# Fitting a nanobody to DNA primase

How does a binder cover aromatic rings while also satisfying polar histidines and the exposed backbone of a glycine-rich turn? That is the problem at this site on a gammaproteobacterial DNA primase. All structures and outcomes here are computed, and none is measured.

Target: MAGQIPQRFIDDLLARTDVVEIVGERVKLKRAGRNHSGLCPFHQEKSPSFTVSADKQFYHCFGCGAHGNALRFLMEYDRLRFPEAVEHLAARLGLEVPREGTTIPISRRASASARKASICWNWRRASSASV

Starting nanobody: QVQLVESGGGLVQTGDSLRLSCAASGRTDSILDMGWFRQAPGKERELVAAIHVTYGMTYYADFAKGRFTISRDNAKNMLYLRMSSLKPEDTAVYYCAARTQISSSLRPRYIVYWGQGTQVTVSS

Predicted starting complex, target first:
Amino acid sequence: MAGQIPQRFIDDLLARTDVVEIVGERVKLKRAGRNHSGLCPFHQEKSPSFTVSADKQFYHCFGCGAHGNALRFLMEYDRLRFPEAVEHLAARLGLEVPREGTTIPISRRASASARKASICWNWRRASSASV
Amino acid sequence: QVQLVESGGGLVQTGDSLRLSCAASGRTDSILDMGWFRQAPGKERELVAAIHVTYGMTYYADFAKGRFTISRDNAKNMLYLRMSSLKPEDTAVYYCAARTQISSSLRPRYIVYWGQGTQVTVSS
Repeated sequence: MAGQIPQRFIDDLLARTDVVEIVGERVKLKRAGRNHSGLCPFHQEKSPSFTVSADKQFYHCFGCGAHGNALRFLMEYDRLRFPEAVEHLAARLGLEVPREGTTIPISRRASASARKASICWNWRRASSASV
Repeated sequence: QVQLVESGGGLVQTGDSLRLSCAASGRTDSILDMGWFRQAPGKERELVAAIHVTYGMTYYADFAKGRFTISRDNAKNMLYLRMSSLKPEDTAVYYCAARTQISSSLRPRYIVYWGQGTQVTVSS
């Protein structure tokens, strides 16, 4: 039920997920070389400044600075909490989300929404190294 | 704290080229992206071009596409804007900007640092 999702499962999940696909289901993207671009879904703009990199598995908005991986995008766009975003991606791959350890890491509530950028940093390094 | 110093502005003629430089110093490890903005008299400051510091993704405003090139030398913390085929409409003060992230929430908060600006004047 409640418990920590293993970091290795999160790493594997992101390695099997294409951020271009996840974002593209929600945002109209146009191919631009090795990247894709479109209007940012997180702020209002007339000129496309929202960029998605297939190579880096990362999005970045040059307008508002919104950025991250597929989990971050789901959390912000679909307004999902971290476990819900993990379950969403796992369901797409037909996987069950494993749970280990204690049910509620206290720091997670203060961090479930706030510390998420630092989690993204760790994910990017692990995934990029394997590709 | 980040300090930005622009150079390379001046008076040129229509059709000329010019390269702007911006030296970044201070706490530069937190910079997410950097960009060039410009402001003509009586107009609002507008984004010209930007570059992602880590991954090198770039953005160009429509008026800059095909004429301007943004680049960065990571080792020297230098940002460049090469401007070619300059027009009188490009006359403005050009500002270097660096956006730093100060929050790791879903909606990160940012501080933007600005240089003093460098004047570019394109005569007809």

Numbering runs sequentially along each chain, without an antibody scheme. Residues belong to the binder unless marked as the target's. Each design is compared with the baseline, the best design so far.

## The binding loops and the target's strands

Problem: Do Y55V and R99F strengthen predicted binding?

Solution: No, predicted binding gets much weaker, with no reliable pose. Y55 in CDR2 rests on target K56 and F58, while R99 in CDR3 hydrogen-bonds to the backbone of target C61, F62 and G63. Phenylalanine cannot donate those bonds, a plausible cause, though valine also offers less surface.

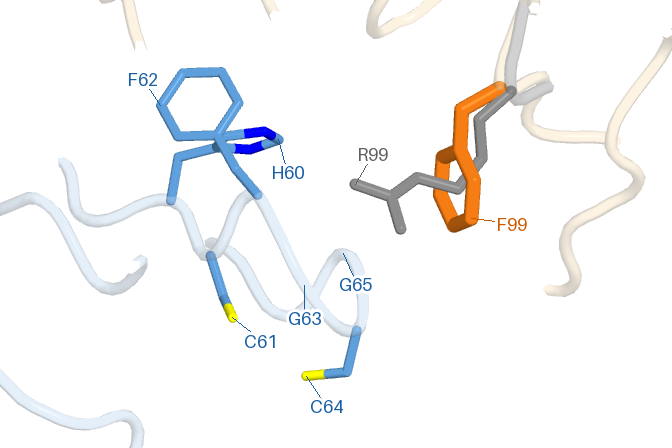
R99F laid onto the baseline pose near target C61, F62 and G63, with the old side chain gray, the new orange and the target blue. In every panel, a dashed line is a polar contact in that particular model; the text goes by what most predictions agree on, which may be fewer bonds.

Problem: Characterise the outcome of H52S with Y55K, both in CDR2.

Solution: Improved predicted binding, so this becomes the baseline. H52 touches target F58, H60 and F62, whereas serine keeps only H60. Lysine retains the tyrosine's contact with target F58. The binder shifts, giving up some CDR3 contacts as M57 gains target V52, K56 and Y59. Removing the rings may let CDR2 settle more snugly.

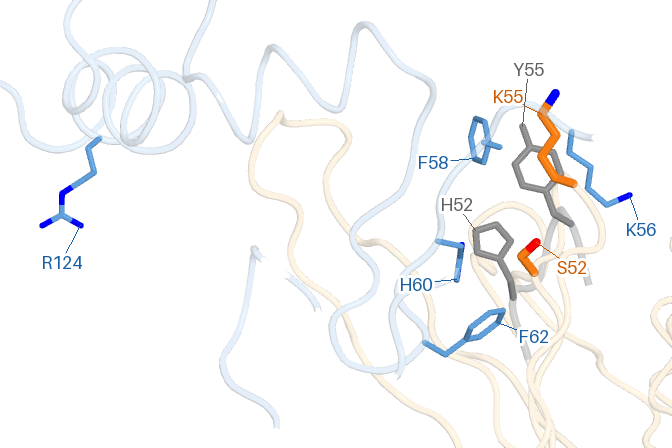
H52S and Y55K beside target K56, F58, H60 and F62.

Problem: Assess whether L32F with I51G is likely to gain or lose affinity.

Solution: Likely to lose it. In CDR1, phenylalanine covers the same target H60, G65 and H67 as leucine, and position 51 in CDR2 only grazes target F62 either way. T54 gains target F58, but R99 loses its bond to the target F62 backbone, which may matter more.

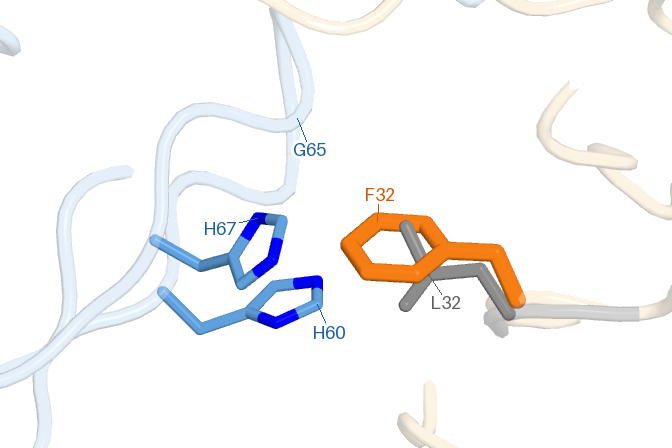
L32F by target H60, G65 and H67, with the old binder laid onto the new pose.

Problem: Would L32S with L106A be preferred over the baseline?

Solution: No, the baseline is predicted to bind far better. Serine gives up the leucine's packing on target H60, G65 and H67, and the binder moves, breaking the R99 bond to target F62. L106 in CDR3 only brushes target R72 and alanine holds no contact, so position 32 seems the costlier loss.

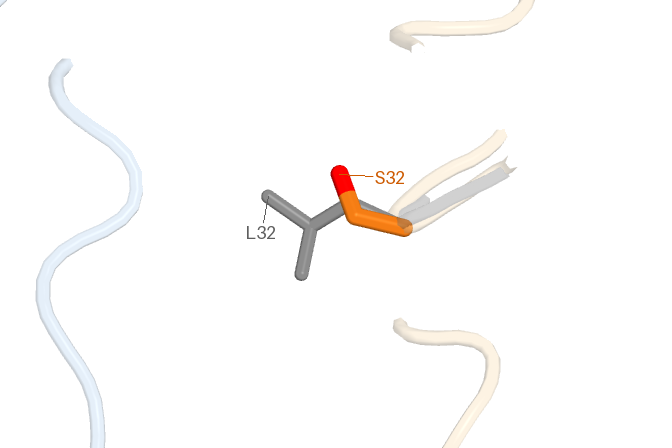
L32S with the old binder laid onto the new pose and no target residue close enough to draw.

Problem: Is the D33P, L106I variant a poorer binder?

Solution: Yes, far poorer by prediction, and its placement is uncertain. D33 in CDR1 hydrogen-bonds to target H60. Proline cannot replace that bond and constrains the loop, a likelier explanation than reshaping the peripheral L106.

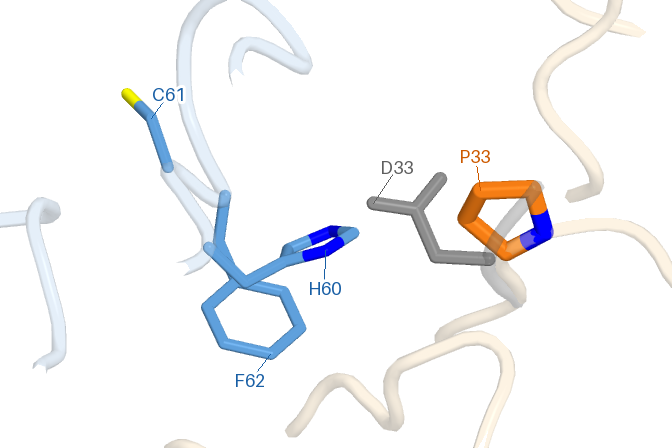
D33P laid onto the baseline pose near target H60, C61 and F62.

Problem: Evaluate T58S with Y59F: better, worse or equivalent?

Solution: Predicted to be about equivalent, so the baseline stays. Both threonine and serine skim target N35, T51 and F62. Phenylalanine keeps the tyrosine's contact with target F62 and adds P48 and S49, suggesting that this CDR2 hydroxyl is dispensable.

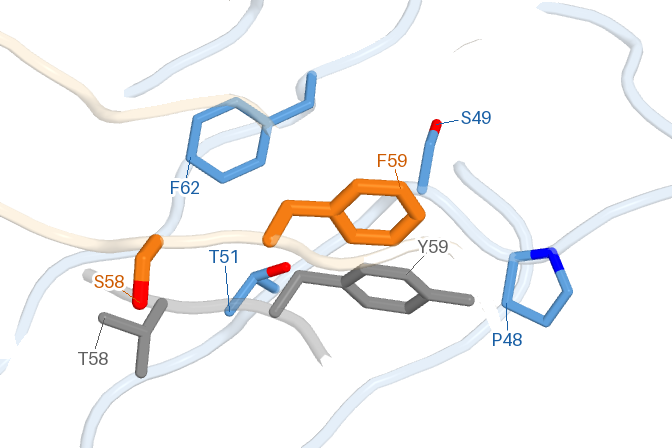
T58S and Y59F beside target P48, S49, T51 and F62.

## CDR3 and the target's turn

Problem: Do R99K and Y110F strengthen predicted binding?

Solution: No, it weakens sharply, and no dependable pose emerges. Lysine keeps the charge but lacks arginine's broad array of donors for the target backbone at C61 to G63. Phenylalanine removes the hydroxyl that Y110 offers the backbone of target G65. Either loss could contribute.

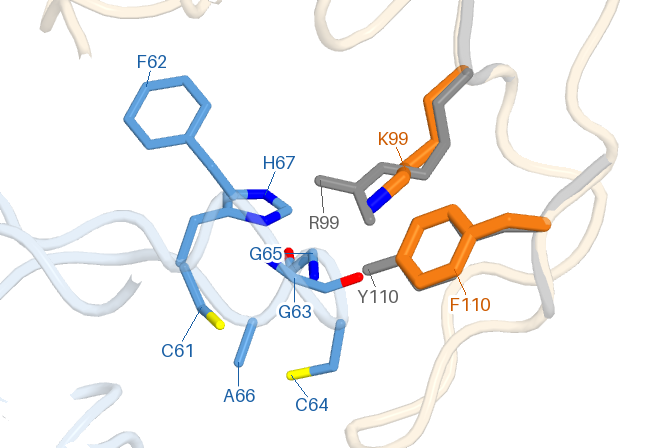
R99K and Y110F laid onto the baseline pose along target C61 to H67.

Problem: Characterise the outcome of I51L, R99W and S105L together.

Solution: Severely impaired predicted binding, without a settled pose. I51 and S105 only skirt target F62 and R72, respectively, so suspicion falls on R99W. A bulky indole with a single donor is a poor substitute for arginine against the turn.

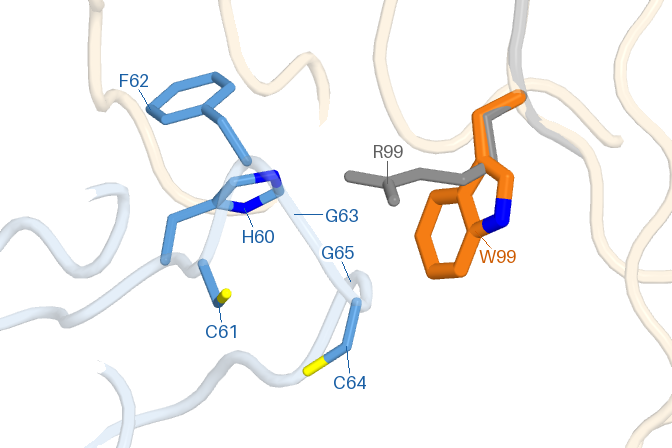
R99W laid onto the baseline pose near target H60 to G65.

## CDR2 across the strands

Problem: Assess whether M57H with P108K is likely to gain or lose affinity.

Solution: Likely to lose a great deal, and the model cannot place it reliably. M57 lies across target T51, V52, K56, F58, Y59 and H60, where a rigid, polar histidine may fit badly. P108 has no lasting contact, though replacing it could loosen CDR3.

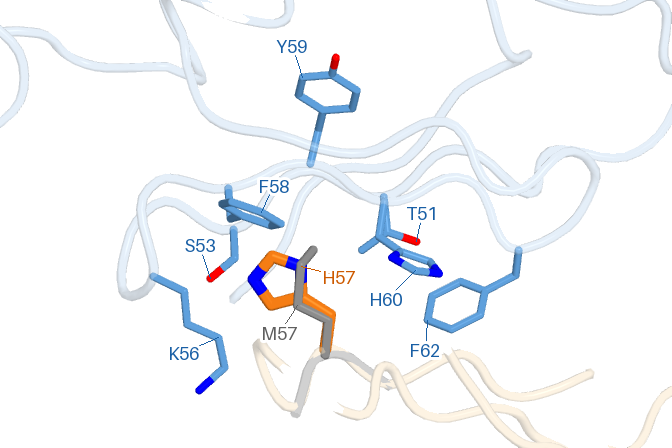
M57H laid onto the baseline pose among target T51, F58, Y59 and H60.

Problem: Would K55E, M57V and L106K together be preferred over the baseline?

Solution: No, the prediction strongly favors the baseline and leaves the variant's pose unresolved. Valine lacks methionine's reach across the strands. The other swaps put negative charge beside target F58 and positive charge near target R72, so the blame cannot be apportioned.

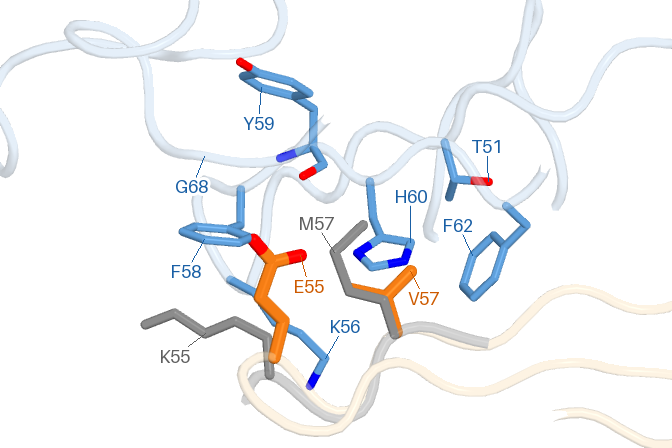
M57V and K55E laid onto the baseline pose near target K56, F58 and H60.

Problem: Is the A50Y, M57E, R109F variant a poorer binder?

Solution: Yes, it is predicted to be much poorer, with no trustworthy pose. Tyrosine may crowd target F62 where little A50 sits, and glutamate brings charge into the patch that M57 covers. R109 in CDR3 has no stable target contact to lose.

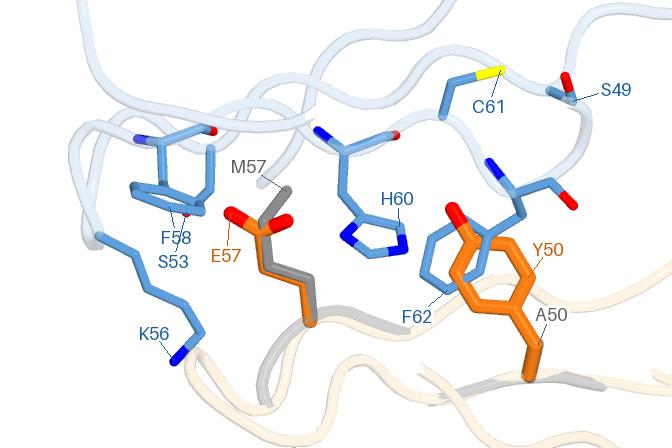
M57E and A50Y laid onto the baseline pose near target F58, H60 and F62.

## The flanks of the interface

Problem: Evaluate L32F, I51G and Y110L together: better, worse or equivalent?

Solution: A better predicted binder, and the new baseline. Positions 32 and 51 keep their contacts. L110 trades the tyrosine's bond and packing at target G65 for contact with target C120. R107 gains target F42 and a salt bridge to target E76, and T54 meets target F58. Since L32F and I51G fare worse by themselves, Y110L makes the difference in this setting, perhaps by letting CDR3 resettle.

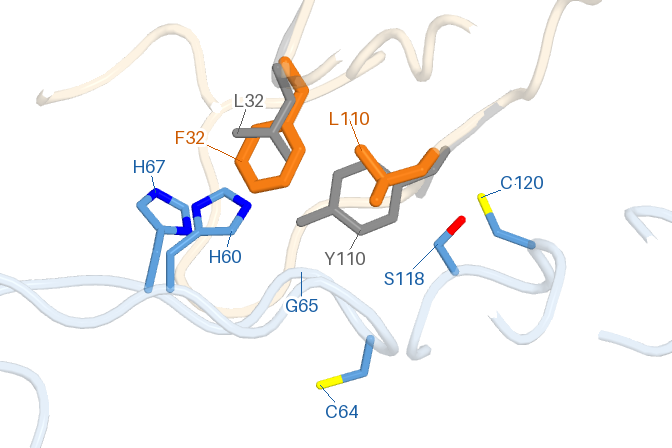
L32F and Y110L near target H60, G65, H67 and C120, with the old binder laid onto the new pose.

Problem: Do K55L and L106I strengthen predicted binding?

Solution: No, it becomes much weaker. L55 loses the lysine's packing on target F58 and its backbone bond to target K56. Isoleucine only grazes target R72 and E76, where L106 now packs. The binder shifts, and S52, T54 and M57 lose contacts, which apparently outweighs new hydrogen bonds from Y59 and R99.

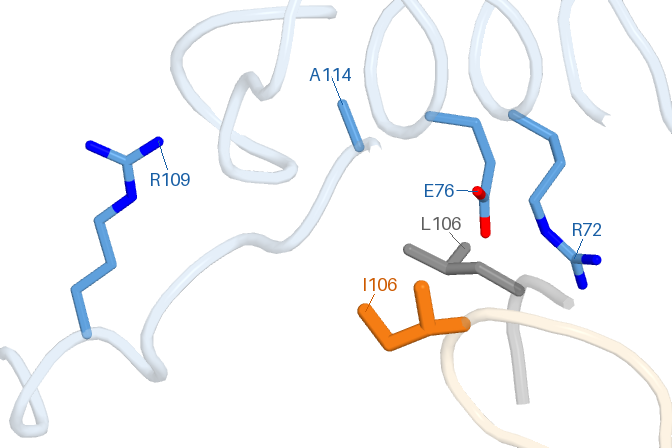
L106I beside target R72 and E76.

Problem: Characterise the outcome of F32T with L106F.

Solution: Greatly impaired predicted binding. F106 keeps target R72 and E76 and adds F42, Y59 and A66, but the pose moves and threonine leaves target H60, G65 and H67. As with serine, a small polar residue seems unable to hold that patch.

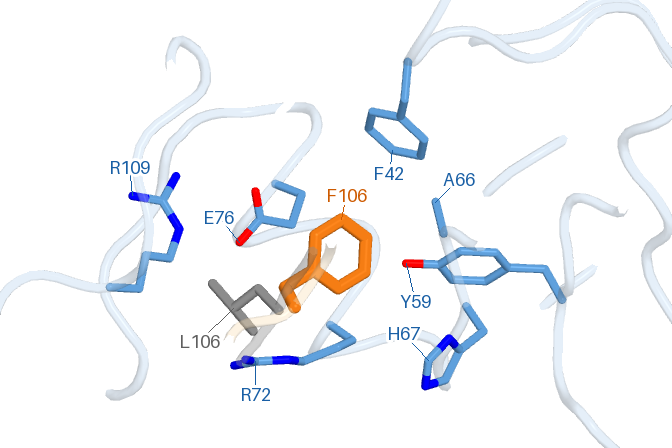
L106F among target F42, Y59, A66, R72 and E76.

Problem: Assess whether T54V with Y59L is likely to gain or lose affinity.

Solution: Likely to gain, and both swaps join the baseline. Valine keeps the threonine's contact with target F58, while leucine extends from target F62 onto S49 and T51. The pose shifts, and CDR3 loses target F42, R72 and the E76 salt bridge. Closer nonpolar packing by CDR2 may more than compensate.

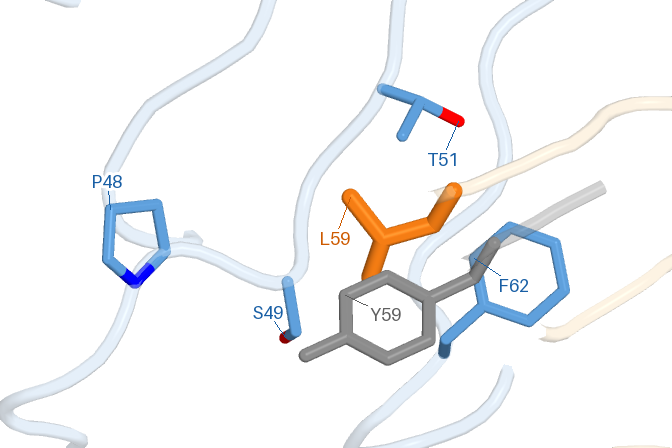
Y59L beside target P48, S49, T51 and F62.

## CDR1 and target H60

Problem: Would F32L with D33S be preferred over the baseline?

Solution: No, the baseline is expected to bind far better, and the variant finds no convincing pose. Leucine covers target H60, G65 and H67 in earlier designs, so D33S is the stronger suspect. Serine is shorter and lacks the carboxylate facing target H60.

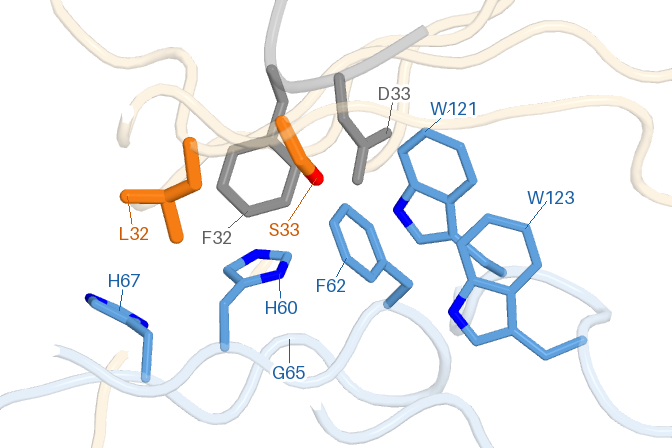
F32L and D33S laid onto the baseline pose near target H60, F62 and H67.

Problem: Is the F32Y, D33Y, S52L variant a poorer binder?

Solution: Yes, a far poorer one in the model, with its position in doubt. All the original residues touch target H60, and every replacement is larger. Crowding and the loss of the aspartate's hydrogen bond are both plausible causes.

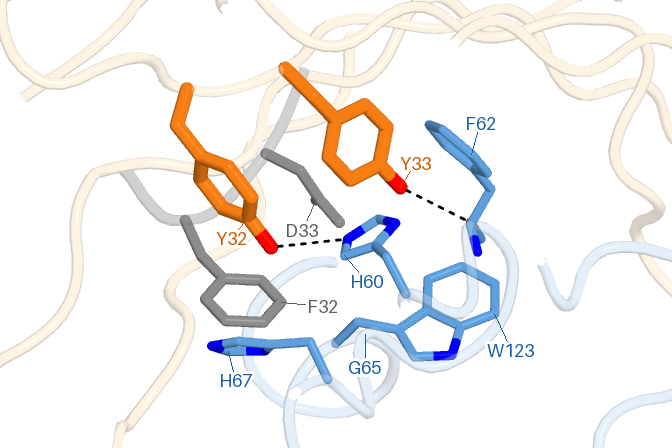
D33Y and F32Y laid onto the baseline pose near target H60, F62 and H67.

## The assembled interface

The best design carries L32F, I51G, H52S, T54V, Y55K, Y59L and Y110L. It is predicted to bind far better than the start, with a confidently modelled interface.

Its sequence: QVQLVESGGGLVQTGDSLRLSCAASGRTDSIFDMGWFRQAPGKERELVAAGSVVKGMTLYADFAKGRFTISRDNAKNMLYLRMSSLKPEDTAVYYCAARTQISSSLRPRLIVYWGQGTQVTVSS

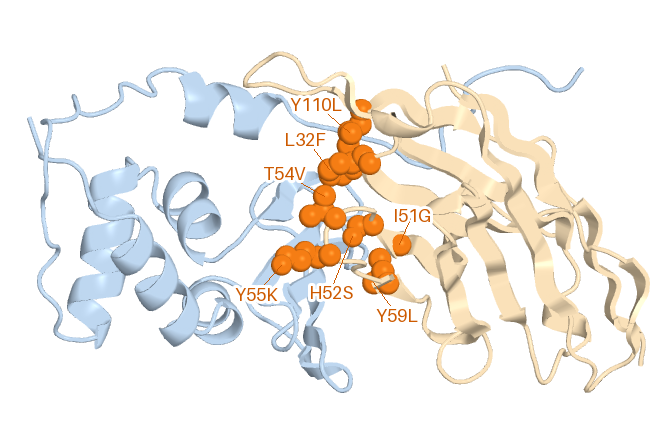
The final complex, with the target pale blue, the binder pale orange and the changed side chains as orange spheres.

What does this target want? The predictions favor a large hydrophobic residue at 32 over target H60, G65 and H67, aspartate at 33 bonding to target H60, and arginine at 99 bonding to the backbone of target F62 and G63. In CDR2 they favor flexible methionine at 57 across the strands, small residues at 50 and 52, valine at 54 and lysine at 55 against target F58, and leucine at 59 on target F62. Leucine is preferred to tyrosine at 110 in the setting tested, and F37, A97, R99 and W114 enclose target W123.

They disfavor small polar residues at 32, crowding around target H60, and replacing D33, M57 or R99, while the salt bridge to target E76 appears expendable. Because the swaps come in groups, most of these single-position preferences remain inferences.